Nanobody designs against the putative ABC transporter ATP-binding protein YbbL

The nanobody covered a surface of YbbL from Crateriforma made of helices, strands and loops, where hydrophobic side chains lay among several arginines. All structures and binding effects described here came from computation, and none was measured.

Target sequence: MTELIARKLRHVAPDTNRVLLDDLEIQVSGSDRIGLAGPSGSGKSTLLRSLAFLECRTTGSIDLDGTRIQQGDVPRYRRDVAYLAQRPGFVAGTVEDNLRLPFQFHATSQDHSANPEFDRSAAVDRLKAFGRSDAFLDQDVATLSGGERQIASLIRSMLINPRILLLDEPTSALDADATAVVENVMQDWLQASGDRAWVWISHDANQLNRIANRTWTMNEGKLR

Starting nanobody: QVQLQESGGGLVQPGGSLRLSCAASGSILAFDELGWYRQPPGKQREWVATIDIYGGTGYADSVKGRFAISRDNAKNTVYLQMNDLKPEDTAVYYCNAEGSWGSSWGQGTQVTVSS

Predicted complex (target, then binder):
Amino acid sequence: MTELIARKLRHVAPDTNRVLLDDLEIQVSGSDRIGLAGPSGSGKSTLLRSLAFLECRTTGSIDLDGTRIQQGDVPRYRRDVAYLAQRPGFVAGTVEDNLRLPFQFHATSQDHSANPEFDRSAAVDRLKAFGRSDAFLDQDVATLSGGERQIASLIRSMLINPRILLLDEPTSALDADATAVVENVMQDWLQASGDRAWVWISHDANQLNRIANRTWTMNEGKLR
Amino acid sequence: QVQLQESGGGLVQPGGSLRLSCAASGSILAFDELGWYRQPPGKQREWVATIDIYGGTGYADSVKGRFAISRDNAKNTVYLQMNDLKPEDTAVYYCNAEGSWGSSWGQGTQVTVSS
């Protein structure tokens, strides 16, 4: 039932006047495993940020499940459509402090009673799936490796139970064994519900072949 | 929740300068994009400038070359340096933070450019 449709997405870089998104039309449906390829600077990250309303200069429209998303809808929309940056941001504190962060914001002011609460046992279950003990929750984020940051950020996004994950090179700092674990966990996550999908940026063609059932190639602001 | 508070507004003559500050009650690293918007008298709020977590900036055409956005992650503060101010820059200026987990807006600071 999940269907995200973006129409006429256009983004012009304000400093260079370069067109990074050139009136794109895209559709993401439940069970889609979309691999997004293309050269650096072709607009891949800009597309993902635009789909999450994290790129204010992008014009166009986004419908989720037939509903046009307006600015007032965006906090709730982001609970369903989650963006994961290549180098995710962390606040000072422990891993657990950062996993709790999404639950400290309201989806809307009108929908205060529907806000989910952080579930520590769900966090521990996610950690175990990634081969991590619950001791990881107590670790200071300042001591995490780049790969550990990527895993923590992925768990953080999964805990809000999104339907669509927009993943910007989510395993780039991981070795091959850890990458395989992440790929397996993500495939299990997607297979658990026909409403789940991803758009996954990778520069590794072999990874894209393993994780995608559809491929988009970005070139000069256009998708193929 | 992270609260944003603007300061530095005021009355200035055309051609003058002001520096706006936006202090956050928590880490601005919790957000993917920080920015300034303004609402001129009797008009809708409009975008002025943004800065992302990597330091990439963008500006509205009407302010490009005259305004500069910056951020200080250690102080959890965002700045807007406004130079060569014009009467059409008169507005309430709002600080905004946007992230995957939510958004925050400041209360606004008045900037008036008048001879």
């Amino acid at each position: 039932m999940t269907e995200l449709i973006a129409r006429k997405l256009r983004h012009v870089a304000p400093d260079t006047n370069r067109v990074l998104l050139d009136d794109l039309e895209i559709q993401v449906s439940g069970s889609d495993r979309i691999g997004l390829a293309g050269p650096s600077g072709s607009g891949k990250s800009t597309l993902l940020r635009s789909l999450a309303f994290l790129e204010c200069r992008t014009t166009g429209s986004i419908d989720l499940d037939g509903t046009r998303i307006q600015q007032g809808d965006v906090p709730r929309y982001r609970r369903d459509v989650a963006y994961l940056a290549q180098r995710p941001g962390f606040v000072a504190g422990t891993v657990e402090d950062n996993l709790r962060l999404p639950f400290q914001f309201h989806a809307t002011s009108q929908d205060h009673s529907a806000n989910p609460e952080f579930d520590r046992s769900a966090a521990v279950d996610r950690l175990k799936a990634f081969g991590r003990s619950d001791a990881f929750l107590d670790q200071d984020v300042a001591t995490l490796s780049g790969g550990e940051r990527q895993i923590a950020s992925l768990i953080r996004s999964m805990l809000i139970n999104p339907r669509i994950l927009l993943l910007d090179e989510p395993t780039s700092a991981l070795d091959a064994d850890a990458t395989a674990v992440v790929e397996n966990v993500m495939q299990d996550w997607l297979q658990a519900s026909g409403d789940r999908a991803w758009v996954w940026i990778s520069h590794d063609a072999n990874q894209l072949n393993r994780i995608a059932n559809r491929t988009w190639t970005m070139n000069e602001g256009k998708l193929r | 929740q992270v609260q944003l508070q603007e300061s530095g507004g005021g009355l200035v003559q055309p051609g003058g300068s002001l520096r706006l500050s936006c202090a956050a009650s928590g880490s601005i690293l919790a957000f993917d994009e920080l920015g300034w918007y303004r609402q001129p008298p009797g008009k809708q709020r409009e975008w002025v400038a943004t800065i992302d977590i990597y330091g990439g900036t963008g500006y509205a055409d009407s302010v490009k070359g005259r305004f500069a956005i910056s951020r200080d992650n250690a102080k959890n503060t965002v700045y807007l340096q406004m130079n060569d101010l014009k009467p059409e820059d008169t507005a309430v200026y709002y600080c905004n933070a946007e992230g995957s987990w939510g958004s925050s807006w400041g209360q606004g600071t008045q900037v008036t450019v008048s001879s």

Numbering is sequential along each chain and follows no antibody scheme. Residues of YbbL are marked "target", and all others belong to the binder. Each design was made from and compared with the working design, the best one so far.

Design 1. A30S/W101E changed A30 in CDR1, which lay against target L101, and W101 in CDR3, which contacted target L101, P102, F105, R156 and I160. The pair was computed to be strongly unfavorable. No reliable pose emerged. Placing a charge in a largely hydrophobic patch was a likely cause, although the edits were not separated.

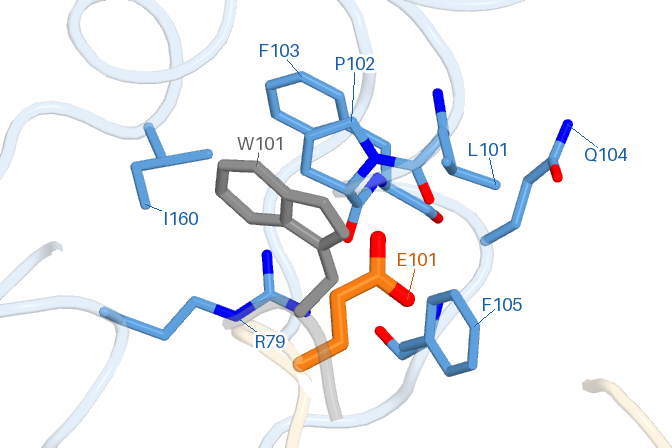
W101E overlaid on the earlier pose near target L101, P102 and F105, with the old side chain gray, the new one orange and target residues blue. In every panel, a dashed line is a polar contact in that particular model; only those that persist from model to model count as bonds in the text.

Design 2. G99W/W101E combined the same glutamate with an edit of CDR3 G99, whose backbone hydrogen-bonded to target R78. It was predicted to diminish binding greatly. The nanobody again could not be placed with confidence. The shared loss of the aromatic ring at 101 was suspect, but bulk at 99 may have contributed.

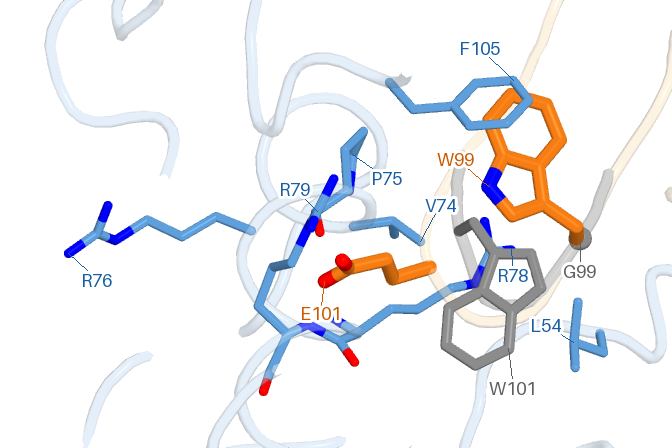
G99W/W101E overlaid on the earlier pose near target R78, R79 and F105.

Design 3. G58Y added a ring in CDR2, where glycine had only grazed target P14. The design underperformed in silico. Y58 rested on target P14 and R57, but framework K64 lost its hydrogen bond to the target P14 backbone, perhaps outweighing the new packing.

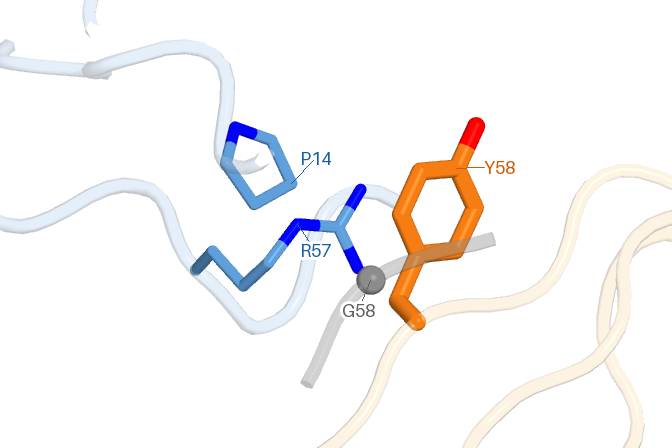
G58Y beside target P14 and R57.

Design 4. L29W enlarged a CDR1 leucine in faint contact with target G89 and F90. The edit was predicted to be very harmful. With no dependable pose, the contacts offered no explanation, though tryptophan may have been too large for this loop position.

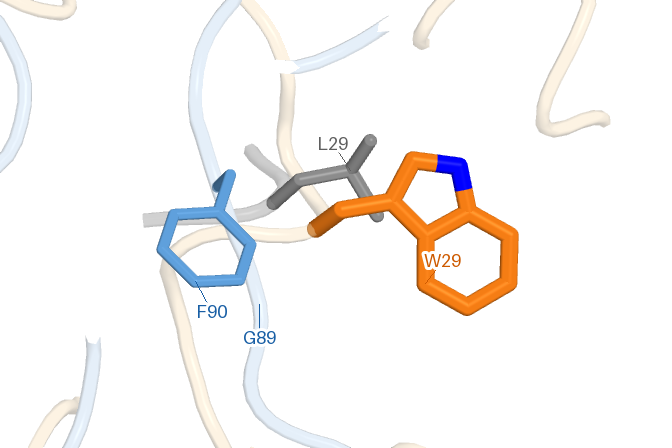
L29W near target G89 and F90.

Design 5. A30I/W101F enlarged the alanine beside target L101 and shrank the ring on the patch around target P102 and F105. The modelled interface improved, and this became the working design. I30 met target F105, F101 contacted target P102, F105 and R156, and E33 gained a hydrogen bond to the target C56 backbone. Redistributing hydrophobic bulk probably gave a better fit.

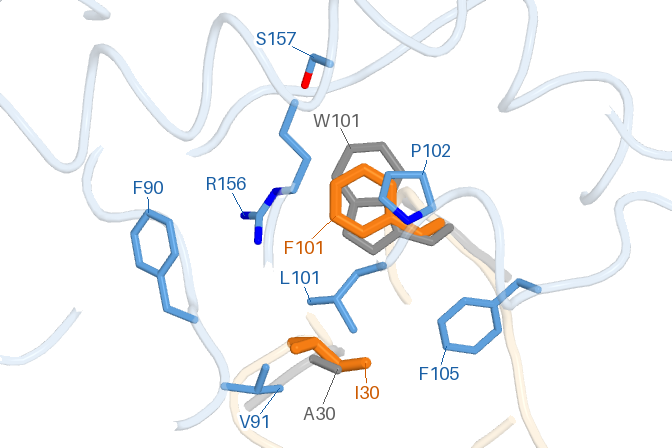
A30I/W101F among target L101, P102, F105 and R156.

Design 6. S27A/Y54D/G58Y changed CDR1 S27, which lay on target V91, CDR2 Y54, which contacted target R87 and hydrogen-bonded to its backbone, and G58, which skimmed target P14. It outperformed the working design in silico, and all three edits were carried forward. A27 only brushed target V91, while D54 formed a salt bridge with target R49. Y58 hydrogen-bonded to target H11 and lay against target P14, C56 and R57. I30 shifted from target F105 to target G89, F90 and V91. Since G58Y alone had underperformed, its value apparently depended on the surrounding edits, and no single change could be credited.

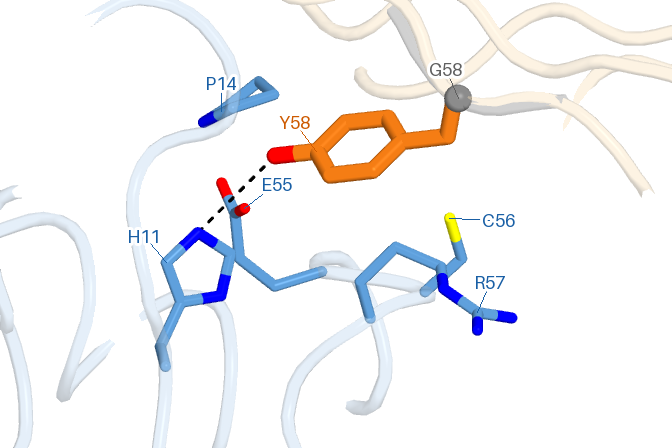
G58Y near target H11, P14, C56 and R57, with the old binder overlaid on the new pose.

Design 7. E98L replaced the CDR3 glutamate that formed a salt bridge with target R78. The modelled interface deteriorated sharply. No trustworthy pose remained, suggesting that this charge pair was an anchor for which a nonpolar side chain could not substitute.

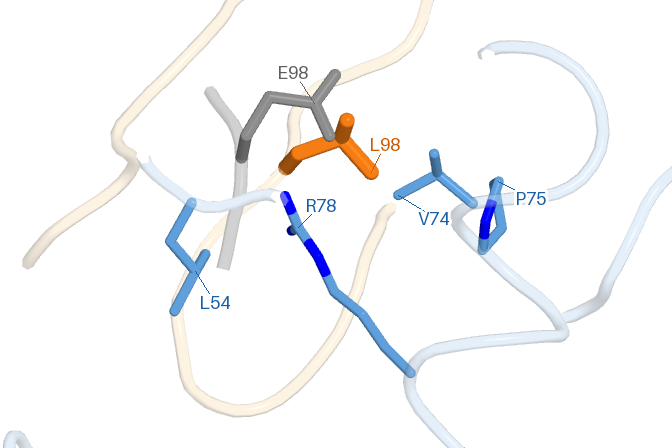
E98L near target L54 and R78.

Design 8. G56P altered a CDR2 glycine that scarcely reached target P14. It was predicted to boost binding and joined the working design. P56 settled against target P14, while D32 gained packing with target Y83 and Y58 with target H11. Proline plausibly supplied nonpolar surface and stiffened the loop.

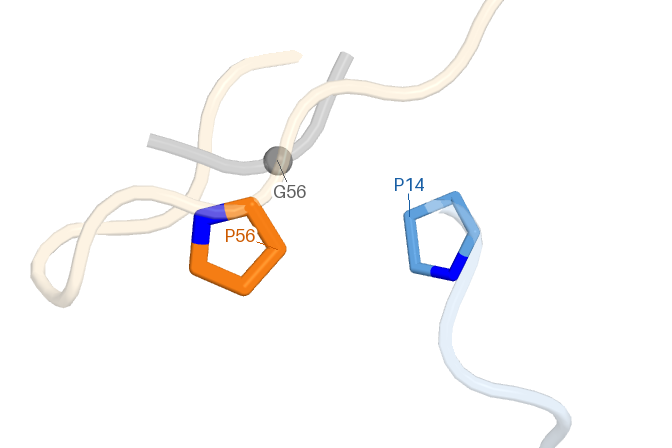
G56P beside target P14.

Design 9. Y58F removed the hydroxyl from a tyrosine that hydrogen-bonded to target H11 and contacted target H11, P14 and R57. The edit was computed to be unfavorable. Phenylalanine kept the ring contacts, but the hydrogen bond disappeared, as did the packing of P56 against target P14. A ring here seemed worthwhile only when it also made the polar contact.

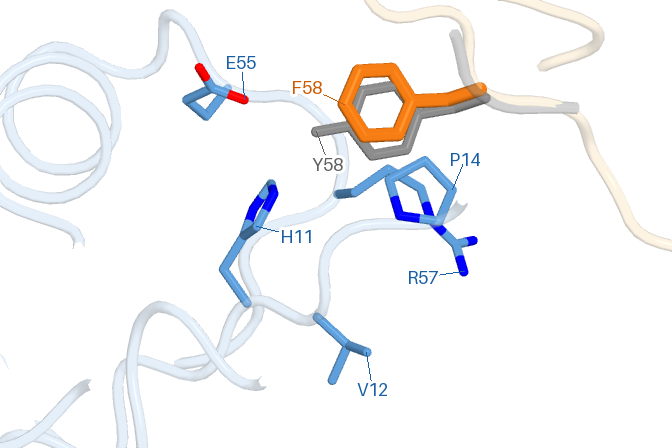
Y58F among target H11, P14 and R57.

Design 10. S100V replaced a CDR3 serine that hydrogen-bonded to the target Y83 backbone. The design underperformed badly in silico. Its placement on the target was uncertain. Valine has no hydroxyl to make that bond, and its branched side chain may also have crowded the site.

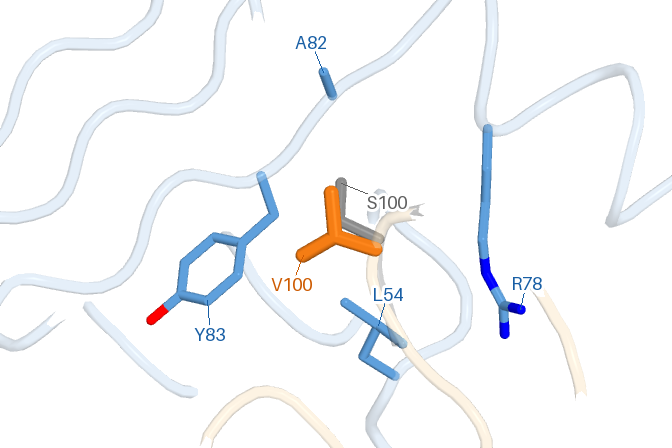
S100V overlaid on the earlier pose near target R78, A82 and Y83.

Design 11. I30G/S103E changed I30, which contacted target G89, F90, V91 and L101, and CDR3 S103, which lightly touched target F105. The pair was predicted to be highly harmful. No convincing pose was found. Losing the isoleucine's hydrophobic packing was a plausible cause, but so was adding a charge near target F105.

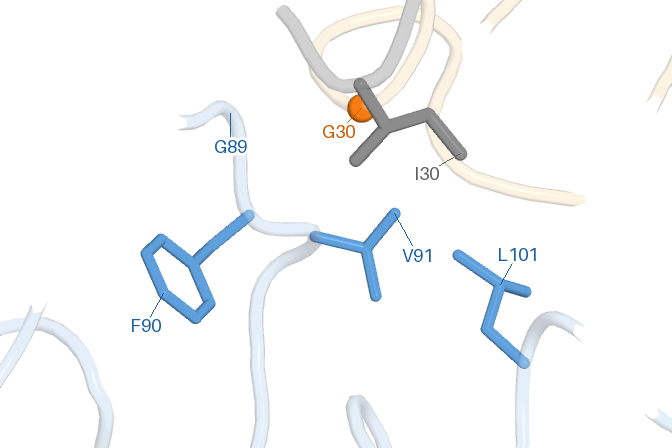
I30G near target G89, F90, V91 and L101.

Design 12. D52N neutralized a CDR2 aspartate close to the like charge of target E55. It was predicted to be harmless but no real help, so D52 stayed. N52 hydrogen-bonded to target E55, and the contacts did not explain why this apparently better pairing brought no gain.

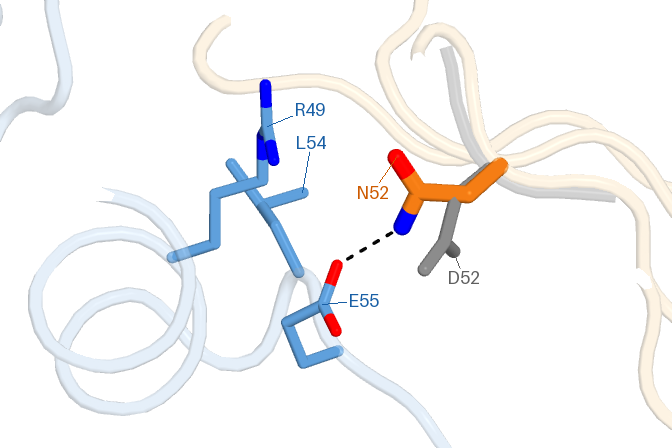
D52N near target R49, L54 and E55.

Design 13. F101W restored tryptophan where phenylalanine contacted target P102, F105 and R156 and hydrogen-bonded through its backbone to target R79. The edit was predicted to diminish binding. W101 kept the packing but lost the hydrogen bond, perhaps because the larger ring displaced the backbone. This isolated a preference for phenylalanine in the working design.

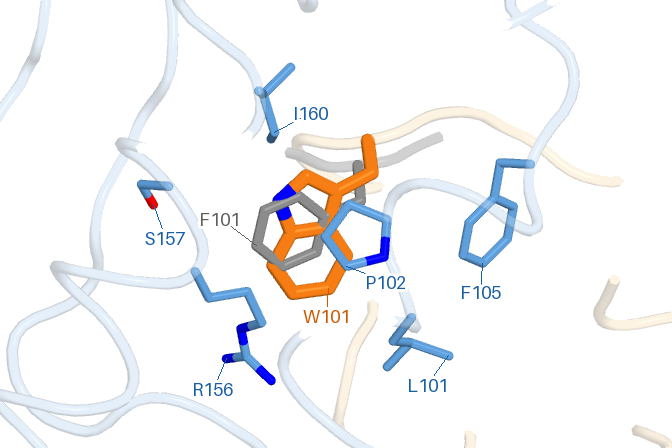
F101W among target P102, F105 and R156.

Design 14. E33Y replaced a CDR1 glutamate that lay against target L54, C56 and the like-charged E55, and hydrogen-bonded to the target C56 backbone. The modelled interface deteriorated severely. Y33 still touched target L54 and C56 but lacked the hydrogen bond. I30 lost target G89 and F90, and D32 lost target Y83. The ring probably disturbed CDR1 enough to outweigh any relief of charge repulsion.

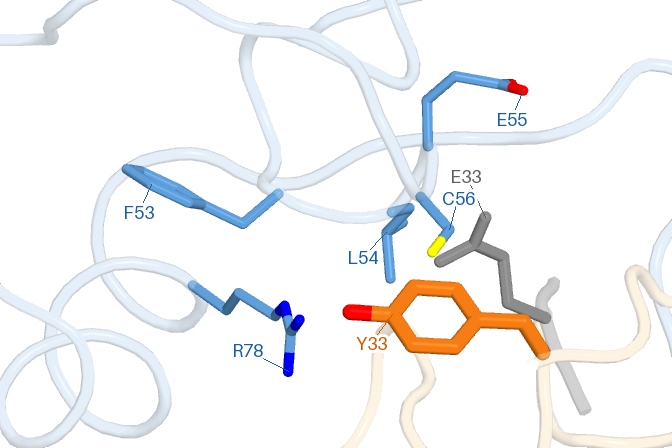
E33Y near target L54, E55 and C56.

Design 15. Y58G/G99V removed the tyrosine engaging target H11, P14 and R57 and enlarged a glycine by then in marginal contact with target L54 and R78. The pair was computed to be roughly neutral and was not kept. G58 just reached target R57, and V99 remained marginal. The D54 salt bridge, the P56 packing and the E33 contact with target L54 were lost, while framework W47 gained target C56 and F101 gained target L101. These shifts may have offset one another.

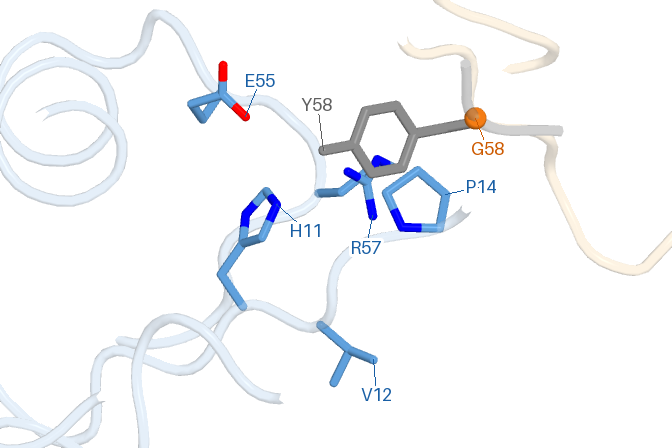
Y58G near target H11, P14 and R57.

The best overall was design 8, which carried S27A/A30I/Y54D/G56P/G58Y/W101F. It far outperformed the starting nanobody in silico, and its interface was predicted with confidence.

Final sequence: QVQLQESGGGLVQPGGSLRLSCAASGAILIFDELGWYRQPPGKQREWVATIDIDGPTYYADSVKGRFAISRDNAKNTVYLQMNDLKPEDTAVYYCNAEGSFGSSWGQGTQVTVSS

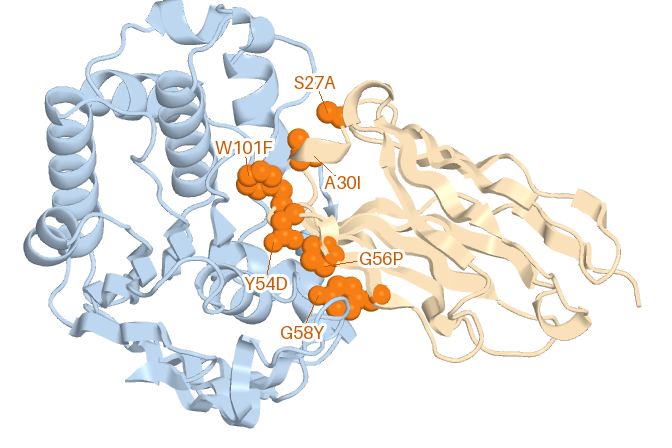
The final complex, with the target pale blue, the binder pale orange and side chains that differ from the start as orange spheres.

The predictions favored moderately sized hydrophobic side chains on the target's nonpolar patches: isoleucine at 30 against target F90, V91 and L101, and phenylalanine in preference to tryptophan at 101 against target P102 and F105. They also favored specific polar anchors, namely E98 paired with target R78, and S100 and E33 hydrogen-bonded to the backbones of target Y83 and C56, respectively. In CDR2, proline suited position 56, and tyrosine suited 58 when it could bond to target H11. Y58 and the salt bridge from D54 to target R49 nevertheless appeared dispensable when other contacts compensated. Changes to avoid were nonpolar or aromatic replacements of the polar anchors, tryptophan at 29 and phenylalanine at 58. On the weaker evidence of paired edits, the predictions also disfavored glutamate at 101 and glycine at 30.